Nanobody mutations against S-adenosylmethionine tRNA ribosyltransferase

The target, S-adenosylmethionine tRNA ribosyltransferase, has the sequence: MPDEAEIRDAILGLVRSRAAGKTVCPSEVARGLADDWRPLMDDVWRVAADLHDEGRLAVTQKGEAVDPRAATGPVRLGRV

The starting nanobody, numbered sequentially like the target, is: EVQLVESGGGLVQAGGSLRLSCVASGIISSNSVQAWYRQPPGNERDWVATIWKKATSYADSVKGRFTVSRDNAKNTLYLQMNSLEPEDTATYYCWDNDKEIWGQGTLVTVSS

In silico complex, binder last:
């Protein structure tokens, strides 16, 4: 299981590395961790949802804010 | 304490190539998220590229022409810029998330 602290730092760093209003695909985090990255997506998702609950991460779907735990389909991660 | 120093900028003809370097003067985590930005004359700073471990991402305007890479042994971040266009003229900055620092910038001028 990947280190959750590493995932948290990566998510926050990646969203901060973008211009304001731009977003990051959660798969970018998983791809940095492993070549076979798809199995890691559940861990990335869980950490992103935690960050969202803490008010530290924006989660959107088609440009609109969503609760990551209730969303279906792809979401984007962004600055708060 | 820790500083980032960009180099490699200069004047180049359209279609040419440049490689920018960003050297850290102290210890930076090999796992830190790092990025390149650029600020065209009279405009705001724009994101160019991000690297974290083996993951890279690029602004649409540079995708396919620019490559970001990192040599952890040399504590250096690189930006290889190919097929340069006049619109790429800007001061280029590197950024490190772990230390929350920017470099001083290096000017790239692309002439037609």
């Amino acid at each position: 299981m990947p280190d959750e602290a590493e995932i948290r730092d990566a998510i926050l760093g990646l969203v901060r590395s973008r211009a304001a209003g731009k977003t990051v695909c959660p798969s970018e985090v998983a791809r940095g961790l492993a070549d076979d990255w798809r199995p890691l997506m559940d861990d990335v998702w869980r950490v992103a949802a935690d960050l969202h609950d803490e008010g530290r991460l924006a989660v959107t779907q088609k440009g609109e804010a969503v609760d990551p735990r209730a969303a279906t389909g792809p979401v984007r991660l962004g600055r708060v | 304490e820790v500083q980032l120093v960009e180099s490699g900028g200069g004047l180049v003809q359209a279609g040419g190539s440049l490689r920018l370097s960003c050297v850290a003067s102290g210890i930076i985590s090999s796992n830190s998220v790092q990025a390149w930005y650029r600020q065209p004359p009279g405009n705001e700073r724009d994101w160019v590229a991000t690297i974290w471990k083996k993951a890279t991402s690029y602004a649409d305007s540079v995708k396919g022409r620019f490559t970001v890479s990192r040599d952890n042994a040399k504590n250096t971040l690189y930006l290889q810029m190919n097929s340069l266009e006049p619109e790429d003229t800007a001061t280029y900055y590197c950024w490190d998330n772990d230390k929350e620092i920017w470099g001083q910038g290096t000017l790239v001028t692309v002439s037609s």

All structures and binding outcomes here are computed, and none is measured.

The first trial makes Ala55Tyr in the nanobody's CDR2, and the predicted binding verdict is strongly unfavorable. Ala55 rests against the target's Glu28 and Arg31, whereas the tyrosine variant has no reliable pose. The ring may be too bulky here. The starting sequence remains the working design.

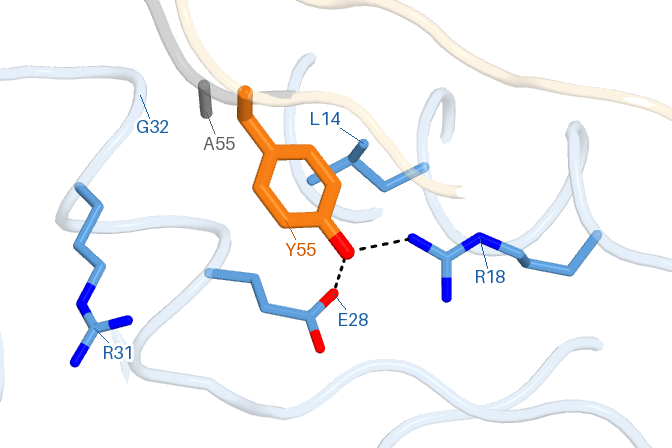
Ala55Tyr near target Leu14, Arg18, Glu28, Arg31 and Gly32, with the old side chain gray, the new one orange and target residues blue. The close-ups each come from a single predicted structure, whose polar contacts are dashed; the text goes by what most predictions agree on, which may be fewer bonds.

The model suggests that Lys53Arg with Ser57Asp, both in CDR2, leaves affinity far lower than before. Lys53 forms a salt bridge with target Glu6 and touches Gly32, while Ser57 hydrogen-bonds to target Arg18 and Glu28. The variant cannot be placed confidently, and neither mutation can be blamed separately.

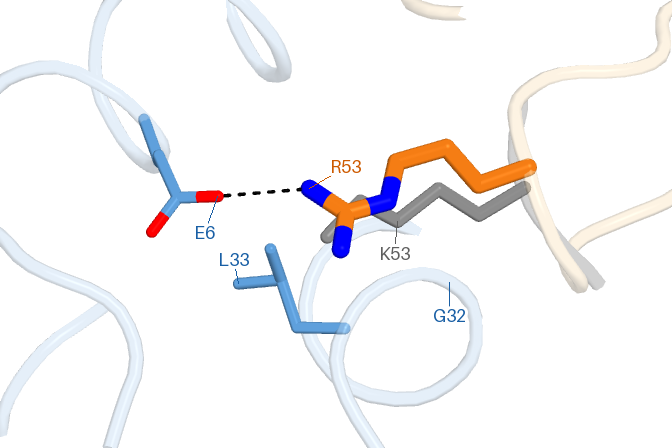
Lys53Arg with target Glu6, Gly32 and Leu33.

Val33Ala, Lys54Arg and Ser57Thr together compute as strongly negative for binding, with no dependable pose. Val33, in CDR1, covers Gly13 and Leu14 on a target helix, and alanine would cover less. The other mutations could disturb Lys54's salt bridge with target Asp35 and Ser57's hydrogen bonds.

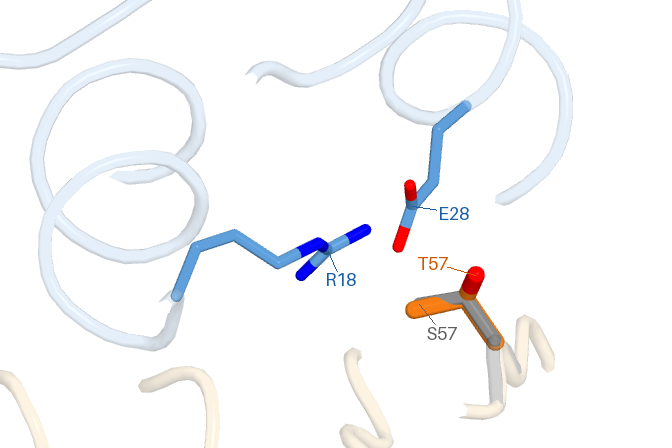
Ser57Thr overlaid on the earlier design's pose, with target Arg18 and Glu28.

On the next prediction, Val33Tyr, Lys54Asn and Ala55Tyr would make binding much weaker. Asparagine lacks the charge that pairs with target Asp35, and a ring at 33 might crowd the helix. No pose is credible, but Ala55Tyr already does that alone, so little is learned about its companions.

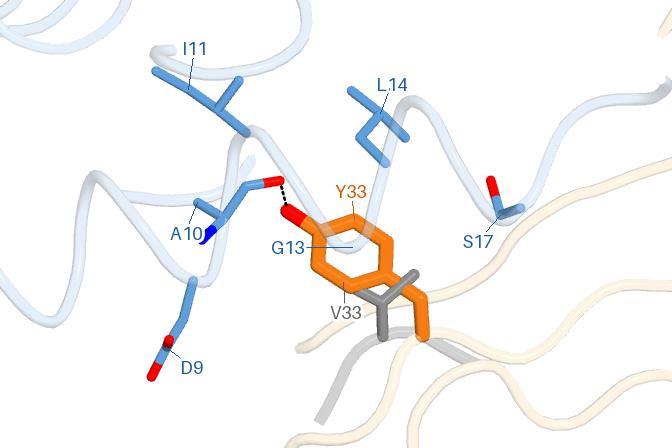
Val33Tyr beside target Ala10, Gly13, Leu14 and Ser17.

A variant carrying Val33Ile, Ala35Pro and Thr50Val is predicted to associate far less readily than the working design, and its position is unresolved. Valine lacks the hydroxyl of Thr50, a CDR2 residue that hydrogen-bonds to target Ser17 and Arg18. Ala35 only grazes Ser17, but proline could distort the nanobody's strand, and isoleucine adds bulk at 33. Any of these might contribute.

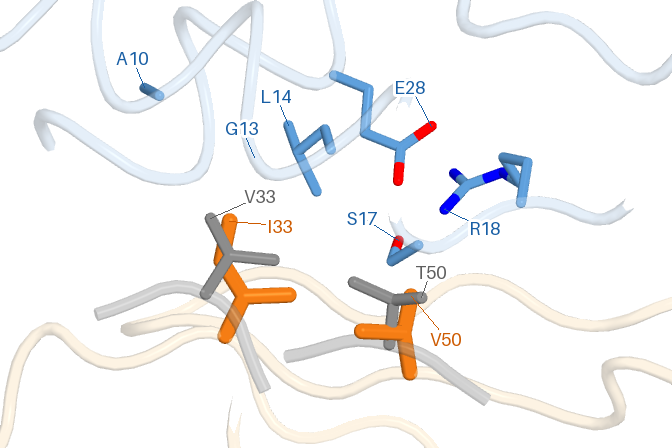
Val33Ile and Thr50Val with target Gly13, Leu14, Ser17 and Arg18.

Thr50His alone is predicted to reduce affinity sharply, again without a trustworthy pose. Histidine can form hydrogen bonds, but its ring probably cannot reproduce threonine's close fit against target Ser17 and Arg18.

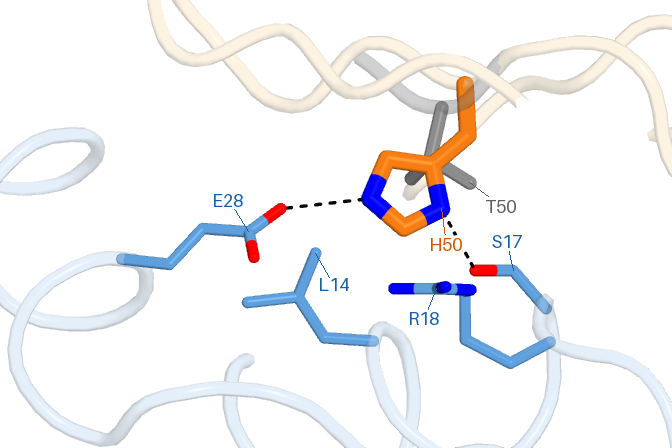
Thr50His with target Leu14, Ser17, Arg18 and Glu28.

For Trp52Leu with Lys53Arg in CDR2, the predicted verdict is neutral. Trp52 spreads over target Glu6, Ala10, Val29, Gly32 and Leu33; leucine gives up Glu6 and Val29 but reaches Leu14. Arg53 trades the Glu6 salt bridge for a hydrogen bond to the backbone of target Gly32 and packing against Leu33. Thr50 loses its bond to target Arg18, and Ala55 leaves Glu28 and Arg31. Gains and losses apparently balance, and the working design stays unchanged.

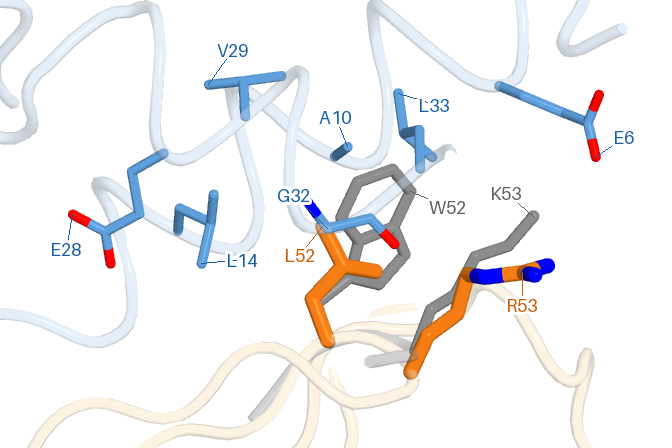
Trp52Leu and Lys53Arg with target Glu6, Ala10, Leu14, Val29, Gly32 and Leu33.

The model suggests that Ser57Asn lowers affinity. No convincing pose emerges, though the longer, uncharged amide may be unable to match serine's hydrogen bonds with target Arg18 and Glu28.

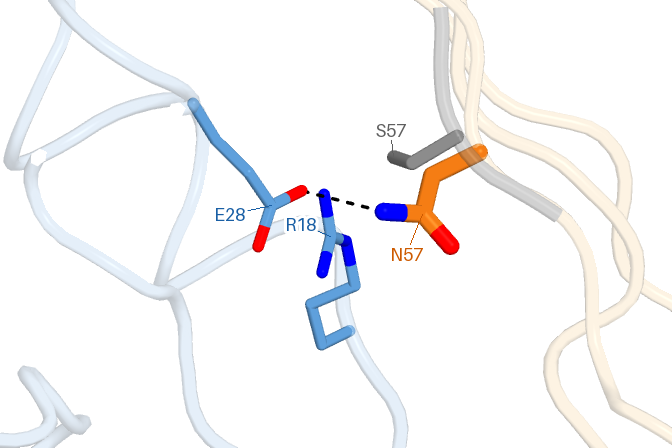
Ser57Asn with target Arg18 and Glu28.

Computed against the working design, Asn31Phe in CDR1 is strongly negative for binding. Asn31 merely brushes target Glu6, and the variant's placement is uncertain, so the contacts do not explain the drop.

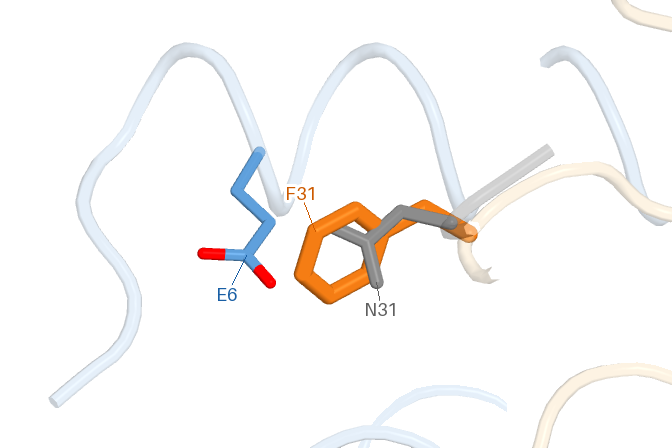
Asn31Phe beside target Glu6.

On this prediction, Asn31Ile with Lys53Arg would make binding much weaker. There is no reliable pose to inspect. Lys53's salt bridge to target Glu6 may be lost without compensation, but the mutations' effects cannot be separated.

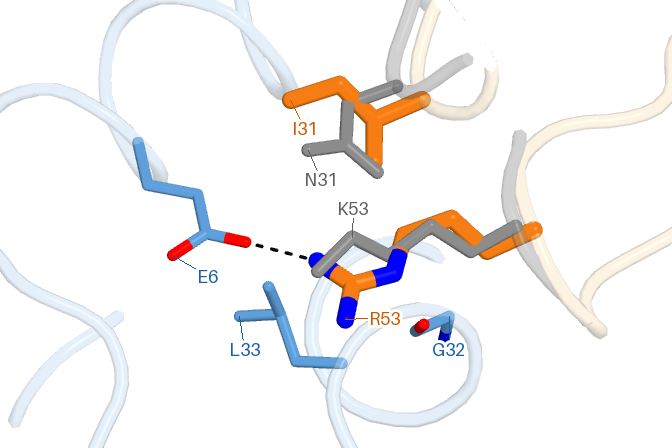
Lys53Arg and Asn31Ile with target Glu6, Gly32 and Leu33.

Combining Trp52Leu, Lys53Arg and Ser57Asp gives a variant predicted to associate more readily, and it becomes the working design. Leu52 trades tryptophan's broad footprint for target Leu14, Gly32 and Leu33. Arg53 leaves target Glu6, lies along Gly32 and Leu33, and hydrogen-bonds to the Leu33 backbone. Asp57 replaces serine's hydrogen bonds with salt bridges to target Arg18 and Lys22. The nanobody's Asn31, Val33 and Trp47 gain packing on target Leu33, Ala10 and Ala19 respectively, while Thr50 and Ala55 lose the same contacts as in the seventh trial.

That neutral trial differs only in lacking Asp57, so the aspartate supplies the gain, plausibly by matching the target's positive charges. Yet the same combination with Trp52 does badly in the second trial. Leu52 seems to permit a seating in which the other mutations are useful.

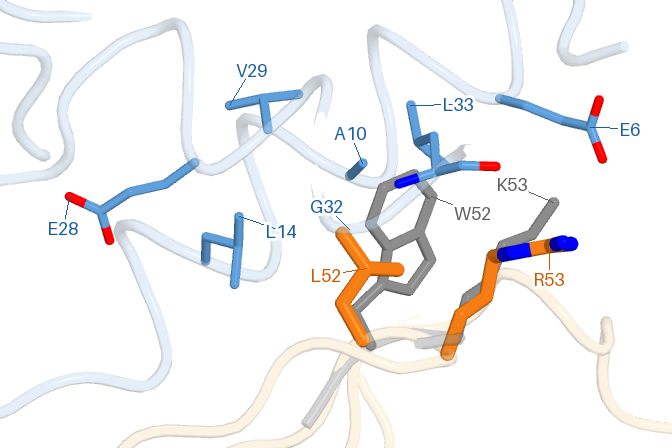
Trp52Leu and Lys53Arg with target Ala10, Leu14, Val29, Gly32 and Leu33.

Leu52Arg, Arg53Gly and Asp98Ser are together predicted to reduce affinity greatly, leaving no dependable pose. Serine removes a CDR3 charge near target Asp9. However, arginine brings a charge to the nonpolar patch around target Leu14, and glycine removes the side chain lying along Gly32 and Leu33. These CDR2 changes are plausible, though unisolated, causes.

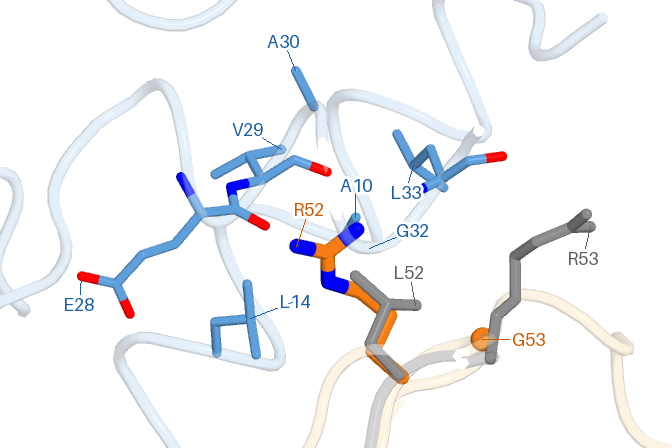
Leu52Arg and Arg53Gly overlaid on the earlier design's pose, with target Leu14, Val29, Gly32 and Leu33.

Looking at Leu52Ser with Arg53Gln, the computed verdict is strongly unfavorable, and the pose is unresolved. Small, polar serine would cover target Leu14, Gly32 and Leu33 poorly, and glutamine has neither arginine's reach nor its charge. Either could matter.

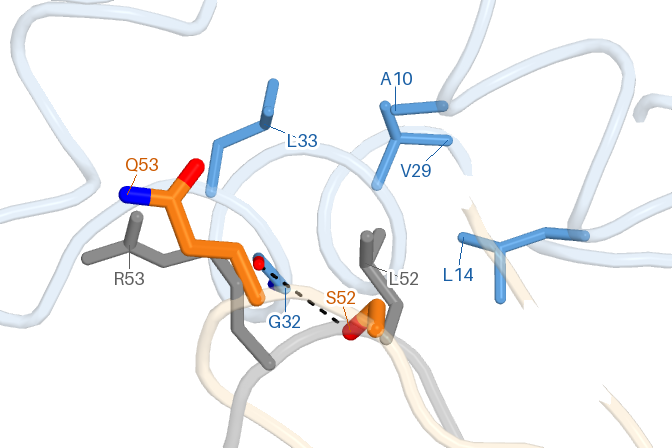
Leu52Ser and Arg53Gln with target Ala10, Leu14, Gly32 and Leu33.

The model suggests that Val33Arg leaves affinity far lower. Val33 now sits against target Ala10, Gly13 and Leu14. The variant has no credible pose, probably because this close, nonpolar contact cannot accommodate a long, charged side chain.

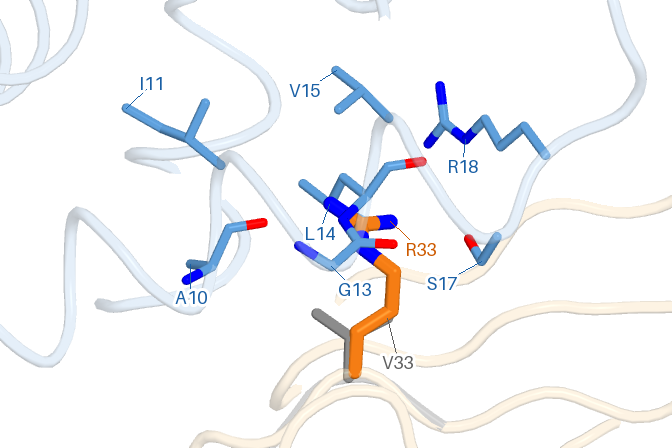
Val33Arg overlaid on the earlier design's pose, with target Ala10, Gly13, Leu14 and Ser17.

Asn31Gln, Leu52Val and Asp57Ser compute as strongly negative for binding, with placement uncertain. Serine forfeits the salt bridges to target Arg18 and Lys22, and valine has less reach than leucine. Glutamine may also upset Asn31's present hydrogen bond to target Glu6 and its contact with Leu33.

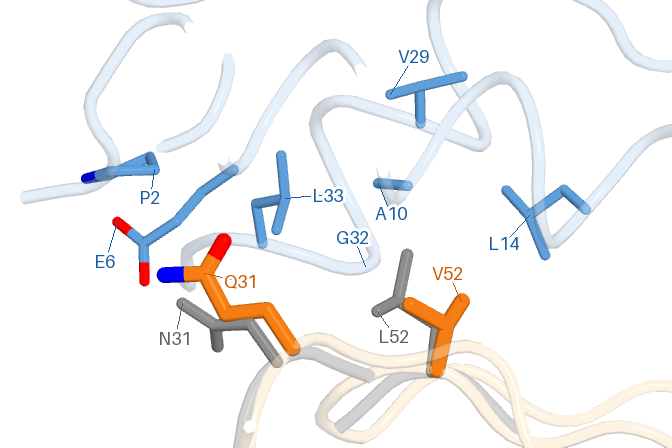
Leu52Val and Asn31Gln overlaid on the earlier design's pose, with target Glu6, Leu14, Gly32 and Leu33.

On this prediction, Val33Asp, Leu52Ile and Asn97Asp would make binding much weaker, and no pose is convincing. Asn97, in CDR3, touches target Gly13 and hydrogen-bonds to Arg16 and the Asp9 backbone. Aspartate there might repel Asp9, aspartate at 33 would face a nonpolar surface, and isoleucine reshapes the packing at 52. Their shares of the loss are unknown.

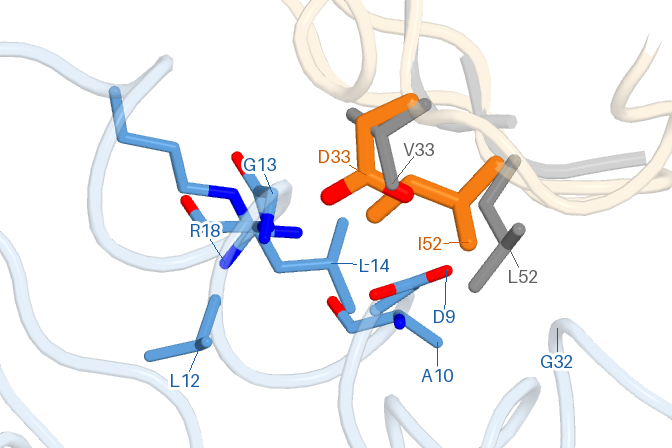
Leu52Ile and Val33Asp overlaid on the earlier design's pose, with target Asp9, Ala10, Gly13, Leu14 and Gly32.

With Asp98Ser alone, the nanobody is predicted to associate more readily, and the mutation joins the working design. Asp98 sits close to the like-charged target Asp9, which serine only skims, so relief of repulsion is the likely reason. The gain comes despite Arg53 losing its packing on target Gly32 and Lys54 its salt bridge with Asp35. It also points to the CDR2 mutations as the trouble in the twelfth trial.

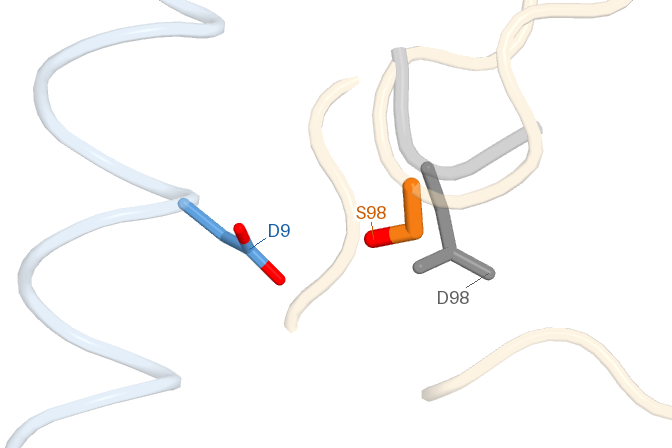
Asp98Ser beside target Asp9.

Asn31Ile with Ala55Leu is predicted to enhance affinity greatly, and both are carried forward. Ile31 exchanges a hydrogen bond to target Glu6 for packing against Pro2, Glu6 and Leu33. Ala55 by now hardly reaches target Gly32, whereas leucine contacts both Gly32 and Leu14. Arg53 adds hydrogen bonds to the target backbone at Arg31 and Ala34, and Thr50 shifts its packing from Ser17 to Arg18. Trp47 loses its bond to the Ser17 backbone, and Leu52 leaves target Leu33. Broader nonpolar burial probably helps, but neither mutation earns sole credit, and Ile31 appears in a poor variant in the tenth trial.

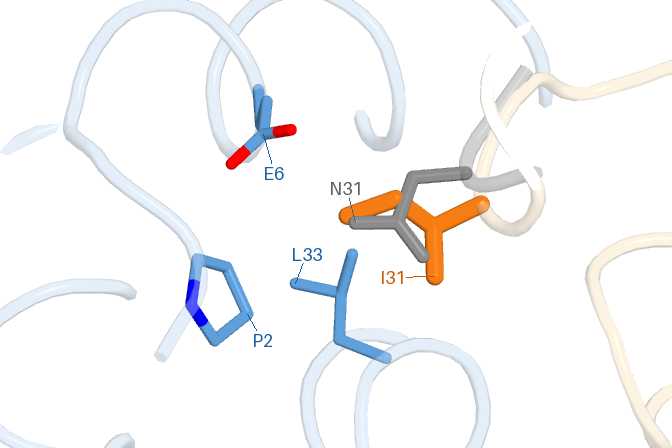
Asn31Ile with target Pro2, Glu6 and Leu33.

The best design overall carries Asn31Ile, Trp52Leu, Lys53Arg, Ala55Leu, Ser57Asp and Asp98Ser. It has a confidently modelled interface and is predicted to bind far better than the start. Its sequence is: EVQLVESGGGLVQAGGSLRLSCVASGIISSISVQAWYRQPPGNERDWVATILRKLTDYADSVKGRFTVSRDNAKNTLYLQMNSLEPEDTATYYCWDNSKEIWGQGTLVTVSS

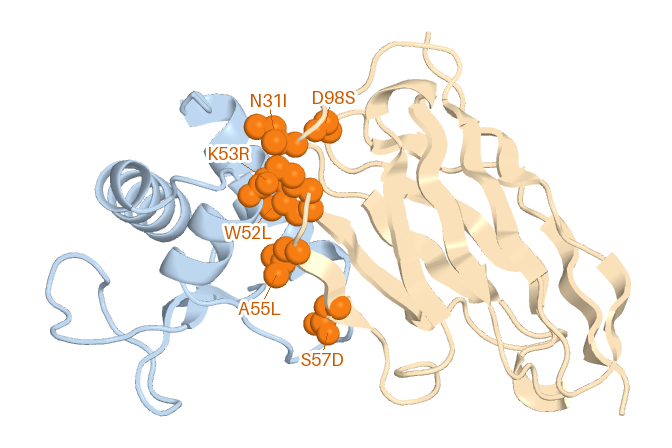
The whole final complex, with the target pale blue, the nanobody pale orange and side chains that differ from the start as orange spheres.

For this target, the predictions favor medium-sized aliphatic side chains over its nonpolar surface: Val33 against target Ala10, Gly13 and Leu14, Leu52 and Leu55 against Leu14 and Gly32, and Ile31 against Pro2 and Leu33. Around these they favor matched charges, with Asp57 facing target Arg18 and Lys22, Arg53 and Lys54 facing Asp35, and Glu100 facing Arg16. Arg53 also bonds to the target backbone, as does Asn97 at Asp9. Thr50 offers a small polar side chain to target Ser17, which Tyr37, Trp47 and Trp95 also contact, although those three and Glu100 are untested by mutation.

The predictions discourage an acid at 98 beside target Asp9 and arginine at 33. In the starting background they also discourage phenylalanine at 31, histidine at 50, tyrosine at 55 and asparagine at 57. Polar residues at 52 fare poorly, though only in combinations. Finally, the favored mutations depend on their neighbors: Asp57 improves predicted binding alongside Leu52 and Arg53, but the variant that retains Trp52 fares far worse.